Student: The target is a gluconate 2-dehydrogenase subunit 3 family protein from Oceanospirillales.

Target sequence: MLKLIAAAPLYWQQAYAGALDFQSSPSNNRRLLAVTLDILIPRDITPSATDLKLDVEIMSLADQVSRYPELLEQGLGWLESTSIRSFNKAFLELQLEHQNLIVDTAFNQPDMTLPKVFIERLRDDVMTLYYHHNAAWEGMEIEQPIQPTGYPKHDKSPEEL

Starting minibinder: NYYITVEYKGNIYIIFLPEKPKNEEELIKLLEKIEKYLDEYFKDPEDRKLYREAIKELLKELR

A model of the two together, with the target as the first chain:
Amino acid sequence: MLKLIAAAPLYWQQAYAGALDFQSSPSNNRRLLAVTLDILIPRDITPSATDLKLDVEIMSLADQVSRYPELLEQGLGWLESTSIRSFNKAFLELQLEHQNLIVDTAFNQPDMTLPKVFIERLRDDVMTLYYHHNAAWEGMEIEQPIQPTGYPKHDKSPEEL
Amino acid sequence: NYYITVEYKGNIYIIFLPEKPKNEEELIKLLEKIEKYLDEYFKDPEDRKLYREAIKELLKELR
């Protein structure tokens, strides 16, 4: 960890991360993650991210990857701070349309910014986890969906996933 | 792998470092190296300009 006596930008970011952690319990951060993941993979004819418990799987992945827990905490904190700044409400209290706008804003941030790195990493990881589940579940479907990879698939698909 | 963040002109930039610096002097050296090679990593000149400015402002505060 960099020294707390660092210049204002570094100190502000350490204090900012601590401030975002300040009033949040672990359960609040998990709720922020869960809602964000369901924005990335919403429920429709297929399960949402949280229907497959990918919020739990992301937390497990983060514990295994250096600095990923900090990236999640800081990124979720950015969503919360942006929610308060833009709508004067906590992220979890926003209507879905406003939550979507904030997530879209994160994707549209300049390259090498915290929110963009956070949201793109999260999307990539949750999509990877989701496709592993989708491949495992295709053989258990009650009806045949329109398959992005062709005919009904099992974990032994002849096509690359 | 290590990173820090810096806020500059309304953006929170993330700066990846190859290792955790032992002190401010080592951080300064790492940041100077990153600034030197920055032209190779950005396609958008405006993004590169602002990122470089953020690093320079941080260096000014550390020195």
């Amino acid at each position: 960890m960099l020294k707390l006596i660092a210049a204002a930008p570094l100190y502000w970011q350490q204090a900012y991360a601590g401030a975002l952690d300040f009033q949040s319990s672990p359960s609040n951060n998990r709720r922020l993650l869960a809602v964000t993941l369901d924005i990335l993979i919403p429920r429709d004819i297929t399960p949402s991210a949280t229907d497959l418990k990918l919020d739990v799987e992301i937390m497990s992945l983060a514990d295994q990857v250096s600095r990923y827990p900090e990236l999640l905490e800081q990124g979720l904190g950015w969503l919360e701070s942006t929610s308060i700044r833009s709508f004067n409400k906590a992220f979890l209290e926003l209507q879905l349309e406003h939550q979507n706008l904030i997530v879209d804003t994160a994707f549209n941030q300049p390259d090498m910014t915290l929110p963009k790195v956070f949201i793109e990493r999260l999307r990539d990881d949750v999509m990877t986890l989701y496709y592993h589940h989708n491949a495992a579940w295709e053989g258990m479907e009650i009806e045949q969906p329109i398959q992005p990879t062709g005919y009904p698939k099992h974990d032994k698909s002849p096509e690359e996933l | 792998n290590y990173y820090i963040t810096v806020e500059y002109k309304g953006n929170i930039y993330i700066i990846f470092l190859p290792e955790k610096p032992k002190n401010e002097e080592e951080l300064i050296k790492l940041l100077e190296k990153i600034e030197k090679y920055l032209d190779e990593y950005f396609k958008d000149p405006e993004d590169r300009k602002l990122y470089r400015e953020a690093i320079k402002e941080l260096l000014k505060e550390l020195r």

None of these binders has been made or tested, so all structures and outcomes are predictions.

Does the mutant with N1G and I12T weaken or strengthen binding?

Tutor: It weakens predicted binding, so the starting design stays. On strand 2, T12 keeps the backbone hydrogen bond and packing with target L114, but loses isoleucine's contact with target W12. The binder shifts, and its I14 stops packing against target M112 and T113. Position 1 only grazes the target either way, though the edits' effects can't be separated here.

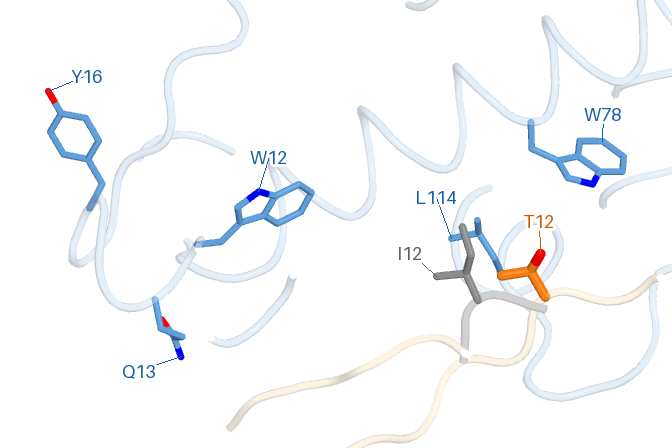
I12T near target W12 and L114, with the old side chain gray, the new one orange and target residues blue. In every panel, a dashed line is a polar contact in that particular model; the text follows the consensus of the predictions, so the two can differ.

Student: Is binding gained or reduced with Y3F and N11Q?

Tutor: Neither; predicted binding is about the same, and the edits aren't kept. On strand 1, F3 gives up tyrosine's hydrogen bonds to target Q74 and the L71 backbone, but adds packing against E70 and L71, which may compensate. On strand 2, Q11 meets target P110 just as asparagine does.

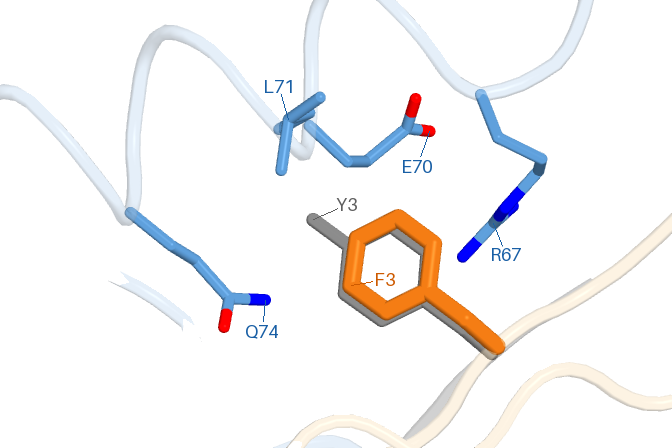
Y3F beside target R67, E70, L71 and Q74.

Student: Is L27V an improvement or a regression?

Tutor: A large predicted regression. L27, in helix 1, has no lasting target contact, yet the mutant can't be placed reliably on the target. The contacts don't explain this; perhaps valine, which suits helices less well, unsettles the fold.

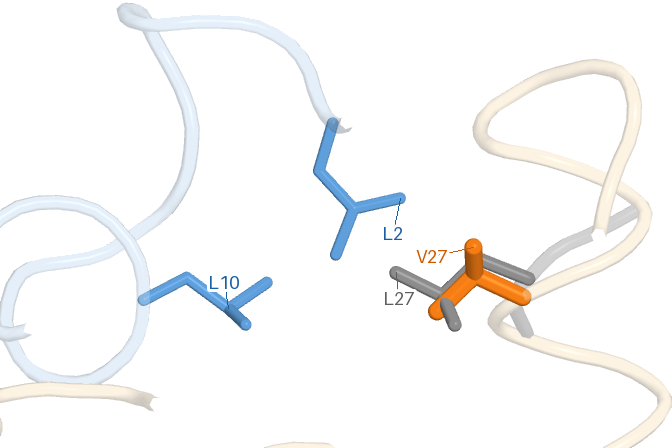
L27V overlaid on the earlier pose, with target L2 and L10.

Student: Would the mutant with F16A and L62F be preferred for engaging the target?

Tutor: No, the starting design is expected to bind far better. Alanine removes a strand 2 ring that rests against target M112, while L62, in helix 2, has no stable contact to lose. No convincing complex emerges, and either edit could be responsible.

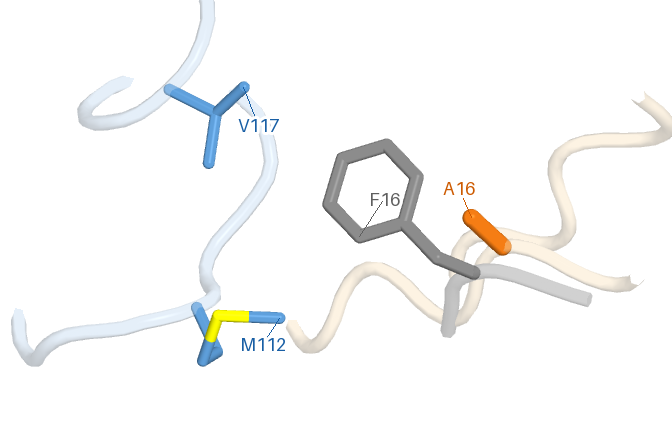
F16A overlaid on the earlier pose, with target M112 and V117.

Student: Does F16Y weaken the interaction?

Tutor: Yes, sharply, in the prediction. Y16 still meets target M112 and also reaches L161, but the binder moves and its I14 loses packing against target M112 and T113. Accommodating the added hydroxyl may pull the strand out of place.

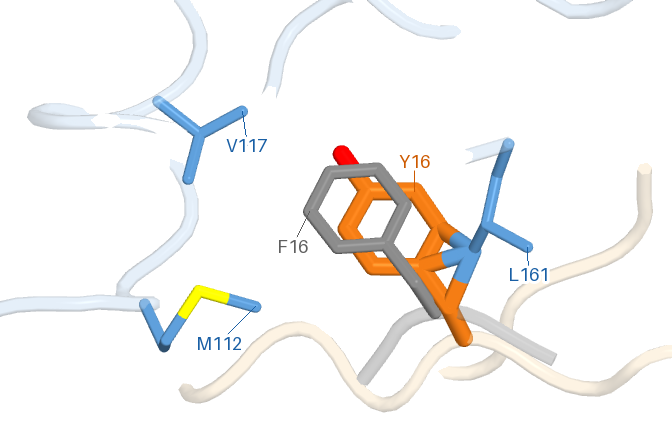
F16Y with target M112, V117 and L161.

Student: Is Y13N affinity-enhancing, affinity-reducing or neutral?

Tutor: Strongly affinity-reducing, as modelled. Y13, on strand 2, lies against target T113, and the mutant has no dependable bound position. A small polar amide probably can't replace that broad ring.

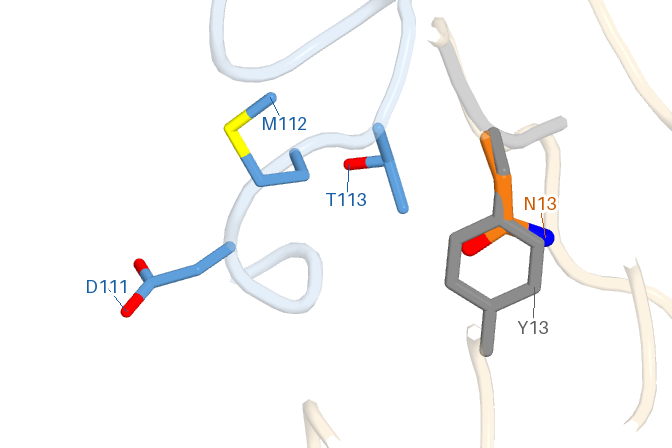
Y13N overlaid on the earlier pose, with target D111, M112 and T113.

Student: Does I14A weaken or strengthen binding?

Tutor: It greatly weakens predicted binding. This strand 2 residue keeps its backbone hydrogen bond with target M112, but loses its packing against M112, T113 and V117, and the binder shifts. Backbone pairing apparently needs the support of a bulky hydrophobic side chain.

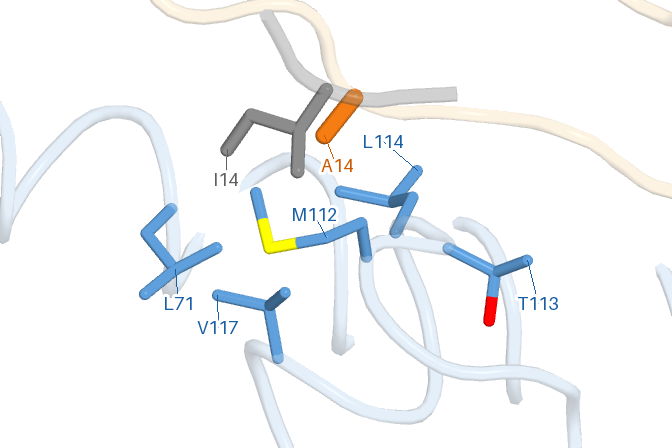
I14A among target M112, T113, L114 and V117.

Student: Is binding gained or reduced with Y2R and Y3F?

Tutor: Gained, by prediction, making this the best design so far. On strand 1, R2 trades tyrosine's packing against target R67 for a hydrogen bond to it from the binder backbone. F3 again exchanges hydrogen bonds for wider packing. As the binder resettles, target R67 also gains contact with binder F16 and a hydrogen bond to the backbone of binder L17. That may explain the gain, but neither edit can be credited alone.

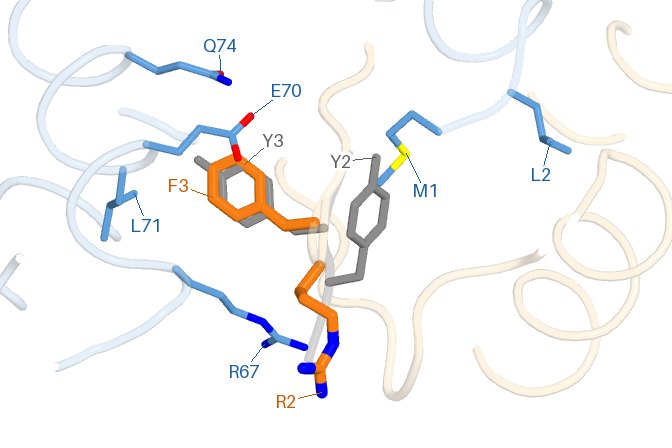
Y2R and Y3F near target R67, E70, L71 and Q74.

Student: Is adding F16W an improvement or a regression over that design?

Tutor: A predicted improvement, so it joins Y2R and Y3F in the best design so far. W16 keeps phenylalanine's contacts with target R67 and V117 but leaves M112. In the shifted complex, binder E7 reaches target K3, binder L58 reaches target L4, and binder D47 withdraws from target P110 and D111. The larger ring may favor a seating that widens the interface and eases repulsion between the aspartates.

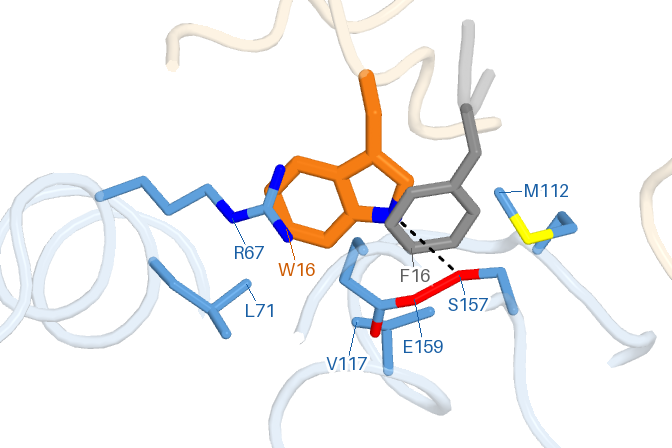
F16W with target R67, M112 and V117.

Student: Would the E7D mutant be preferred over the best design so far?

Tutor: No, its computed binding is far worse. E7, on strand 1, lies against target K3, and with aspartate the binder's placement becomes uncertain. The charge is unchanged, so the cause may be shorter reach or aspartate's poorer fit in strands.

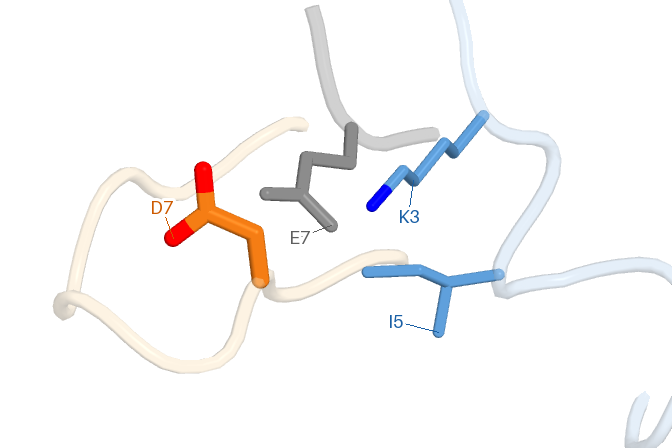
E7D overlaid on the earlier pose, with target K3 and I5.

Student: Do N1G and N11L weaken the interaction?

Tutor: Yes, the modelled interaction is much weaker. Position 1 still brushes target S66 and R67, and position 11 still meets target P110, so local contacts explain little. The binder does shift, taking its E40 off target M112 and returning its D47 near the like-charged target D111.

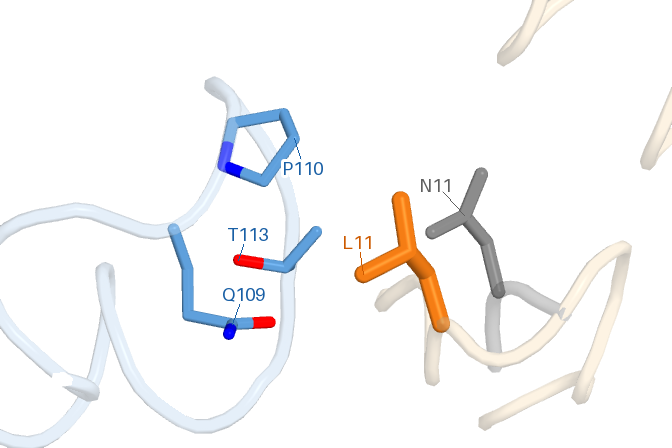
N11L near target Q109, P110 and T113.

Student: How would you classify the mutant with T5E and E40K?

Tutor: As strongly reducing predicted affinity. Beforehand, T5 on strand 1 touches target L114, and E40 in a loop touches target M112; afterward, no reliable arrangement appears. A new charge beside leucine could be costly, but so could the loop's charge reversal.

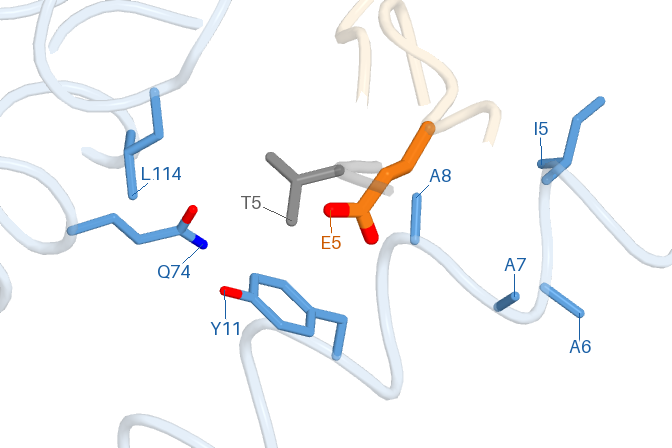
T5E with target Y11, Q74 and L114.

Student: Do W16P and L30Y weaken or strengthen binding?

Tutor: They weaken it in the prediction. P16 touches target M112 instead of R67 and V117, while position 30, in helix 1, makes no steady contact either way. Binder T5 and E40 lose their packing, although F3 and D47 gain contacts. Proline lacks tryptophan's broad surface and tends to distort strands, which may contribute.

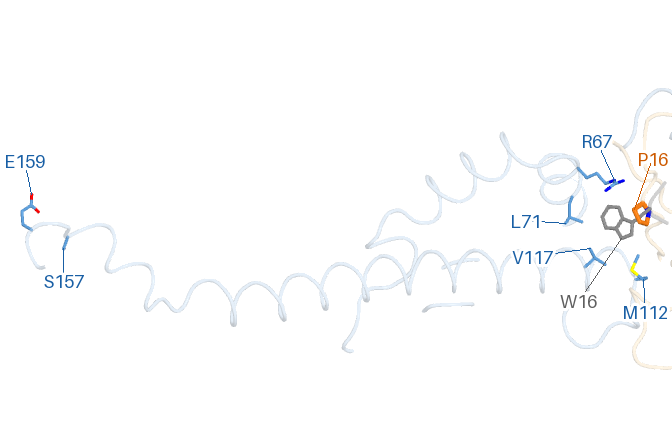
W16P with target R67, M112 and V117.

Student: Is binding gained or reduced with F3H and W16L?

Tutor: Greatly reduced, as computed, with no trustworthy complex. Histidine puts a more polar ring where F3 meets target E70, L71 and Q74, and leucine shrinks the side chain spanning target R67 and V117. Either could undermine the packing.

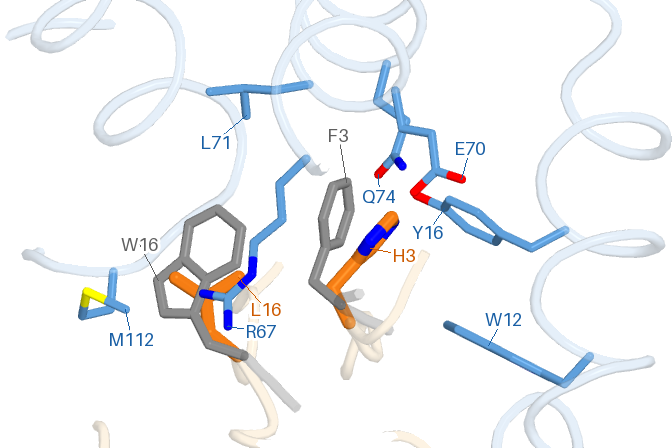
F3H and W16L near target R67, E70, L71 and Q74.

Student: Is the mutant with I12T and Y51F an improvement or a regression?

Tutor: A large predicted regression, with no clear bound position. Threonine offers target L114 less hydrophobic surface than isoleucine does, and Y51F takes the hydroxyl from a helix 2 ring lying against target M112. This pair alone can't show how much each matters.

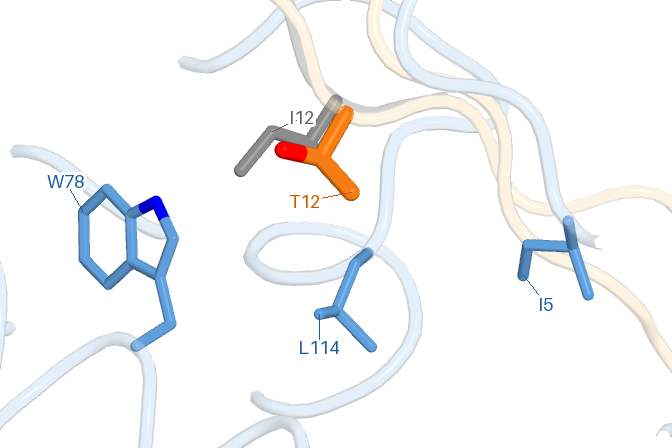
I12T with target I5, W78 and L114.

Student: Would the R2W mutant be preferred for engaging the target?

Tutor: No, the best design so far is expected to bind better. There, R2 only skims target S66 and E70. W2 packs against target R67, but the binder moves, and its E7, W16 and E40 lose target K3, V117 and M112, respectively. The local gain seems to cost more elsewhere.

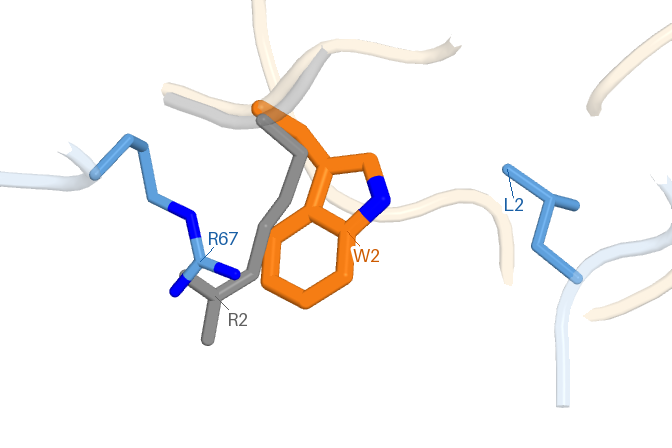
R2W near target L2 and R67, with the old binder overlaid on the new pose.

Student: Does I12T alone weaken the interaction?

Tutor: Yes, predicted binding drops. Both the backbone hydrogen bond and the packing with target L114 persist, so no lost contact explains it. Smaller, more polar threonine may simply be a poorer partner for leucine.

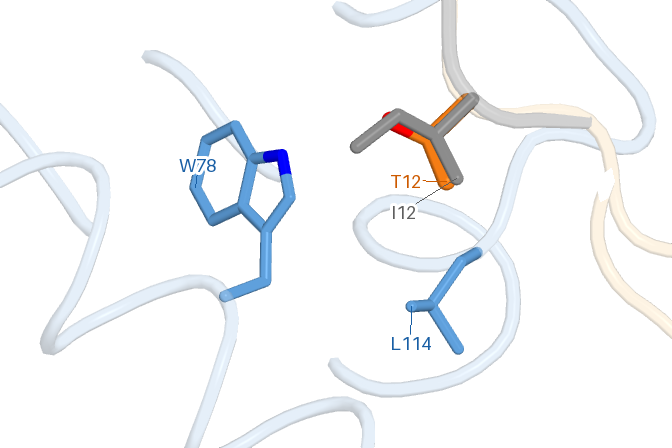
I12T near target W78 and L114, with the old binder overlaid on the new pose.

Student: Which design is best overall?

Tutor: The one carrying Y2R, Y3F and F16W. It is predicted to bind far better than the start, with a confidently modelled interface.

Final sequence: NRFITVEYKGNIYIIWLPEKPKNEEELIKLLEKIEKYLDEYFKDPEDRKLYREAIKELLKELR

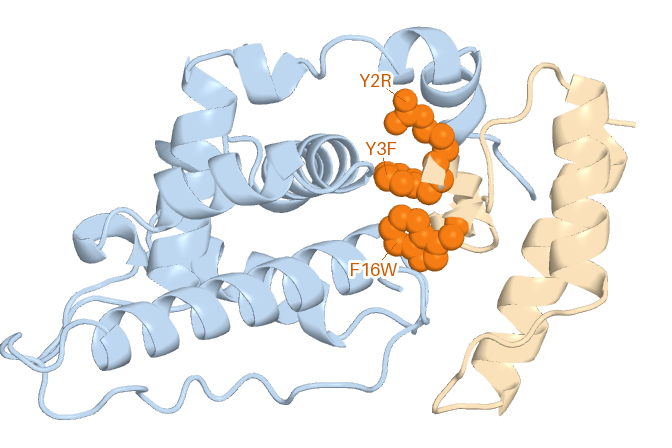
The final complex, with the target pale blue, the binder pale orange and the Y2R, Y3F and F16W side chains as orange spheres.

Student: What does this target want from a binder?

Tutor: The predictions favor a strand whose backbone pairs with target M112 and L114, supported by hydrophobic binder I12 and I14, with the ring of Y13 against target T113. They favor tryptophan at binder position 16, against target R67 and V117, and phenylalanine or tyrosine at position 3, by target L71 and Q74. Around these, binder E7 reaches target K3, and binder E40, F42 and Y51 gather on target M112.

They disfavor smaller side chains at binder positions 7, 12, 13 and 14, tyrosine at 16, tryptophan at 2, and valine at 27, even though that position lacks a steady target contact. It also seems best to avoid shifts that loosen binder I14 or bring binder D47 close to target D111.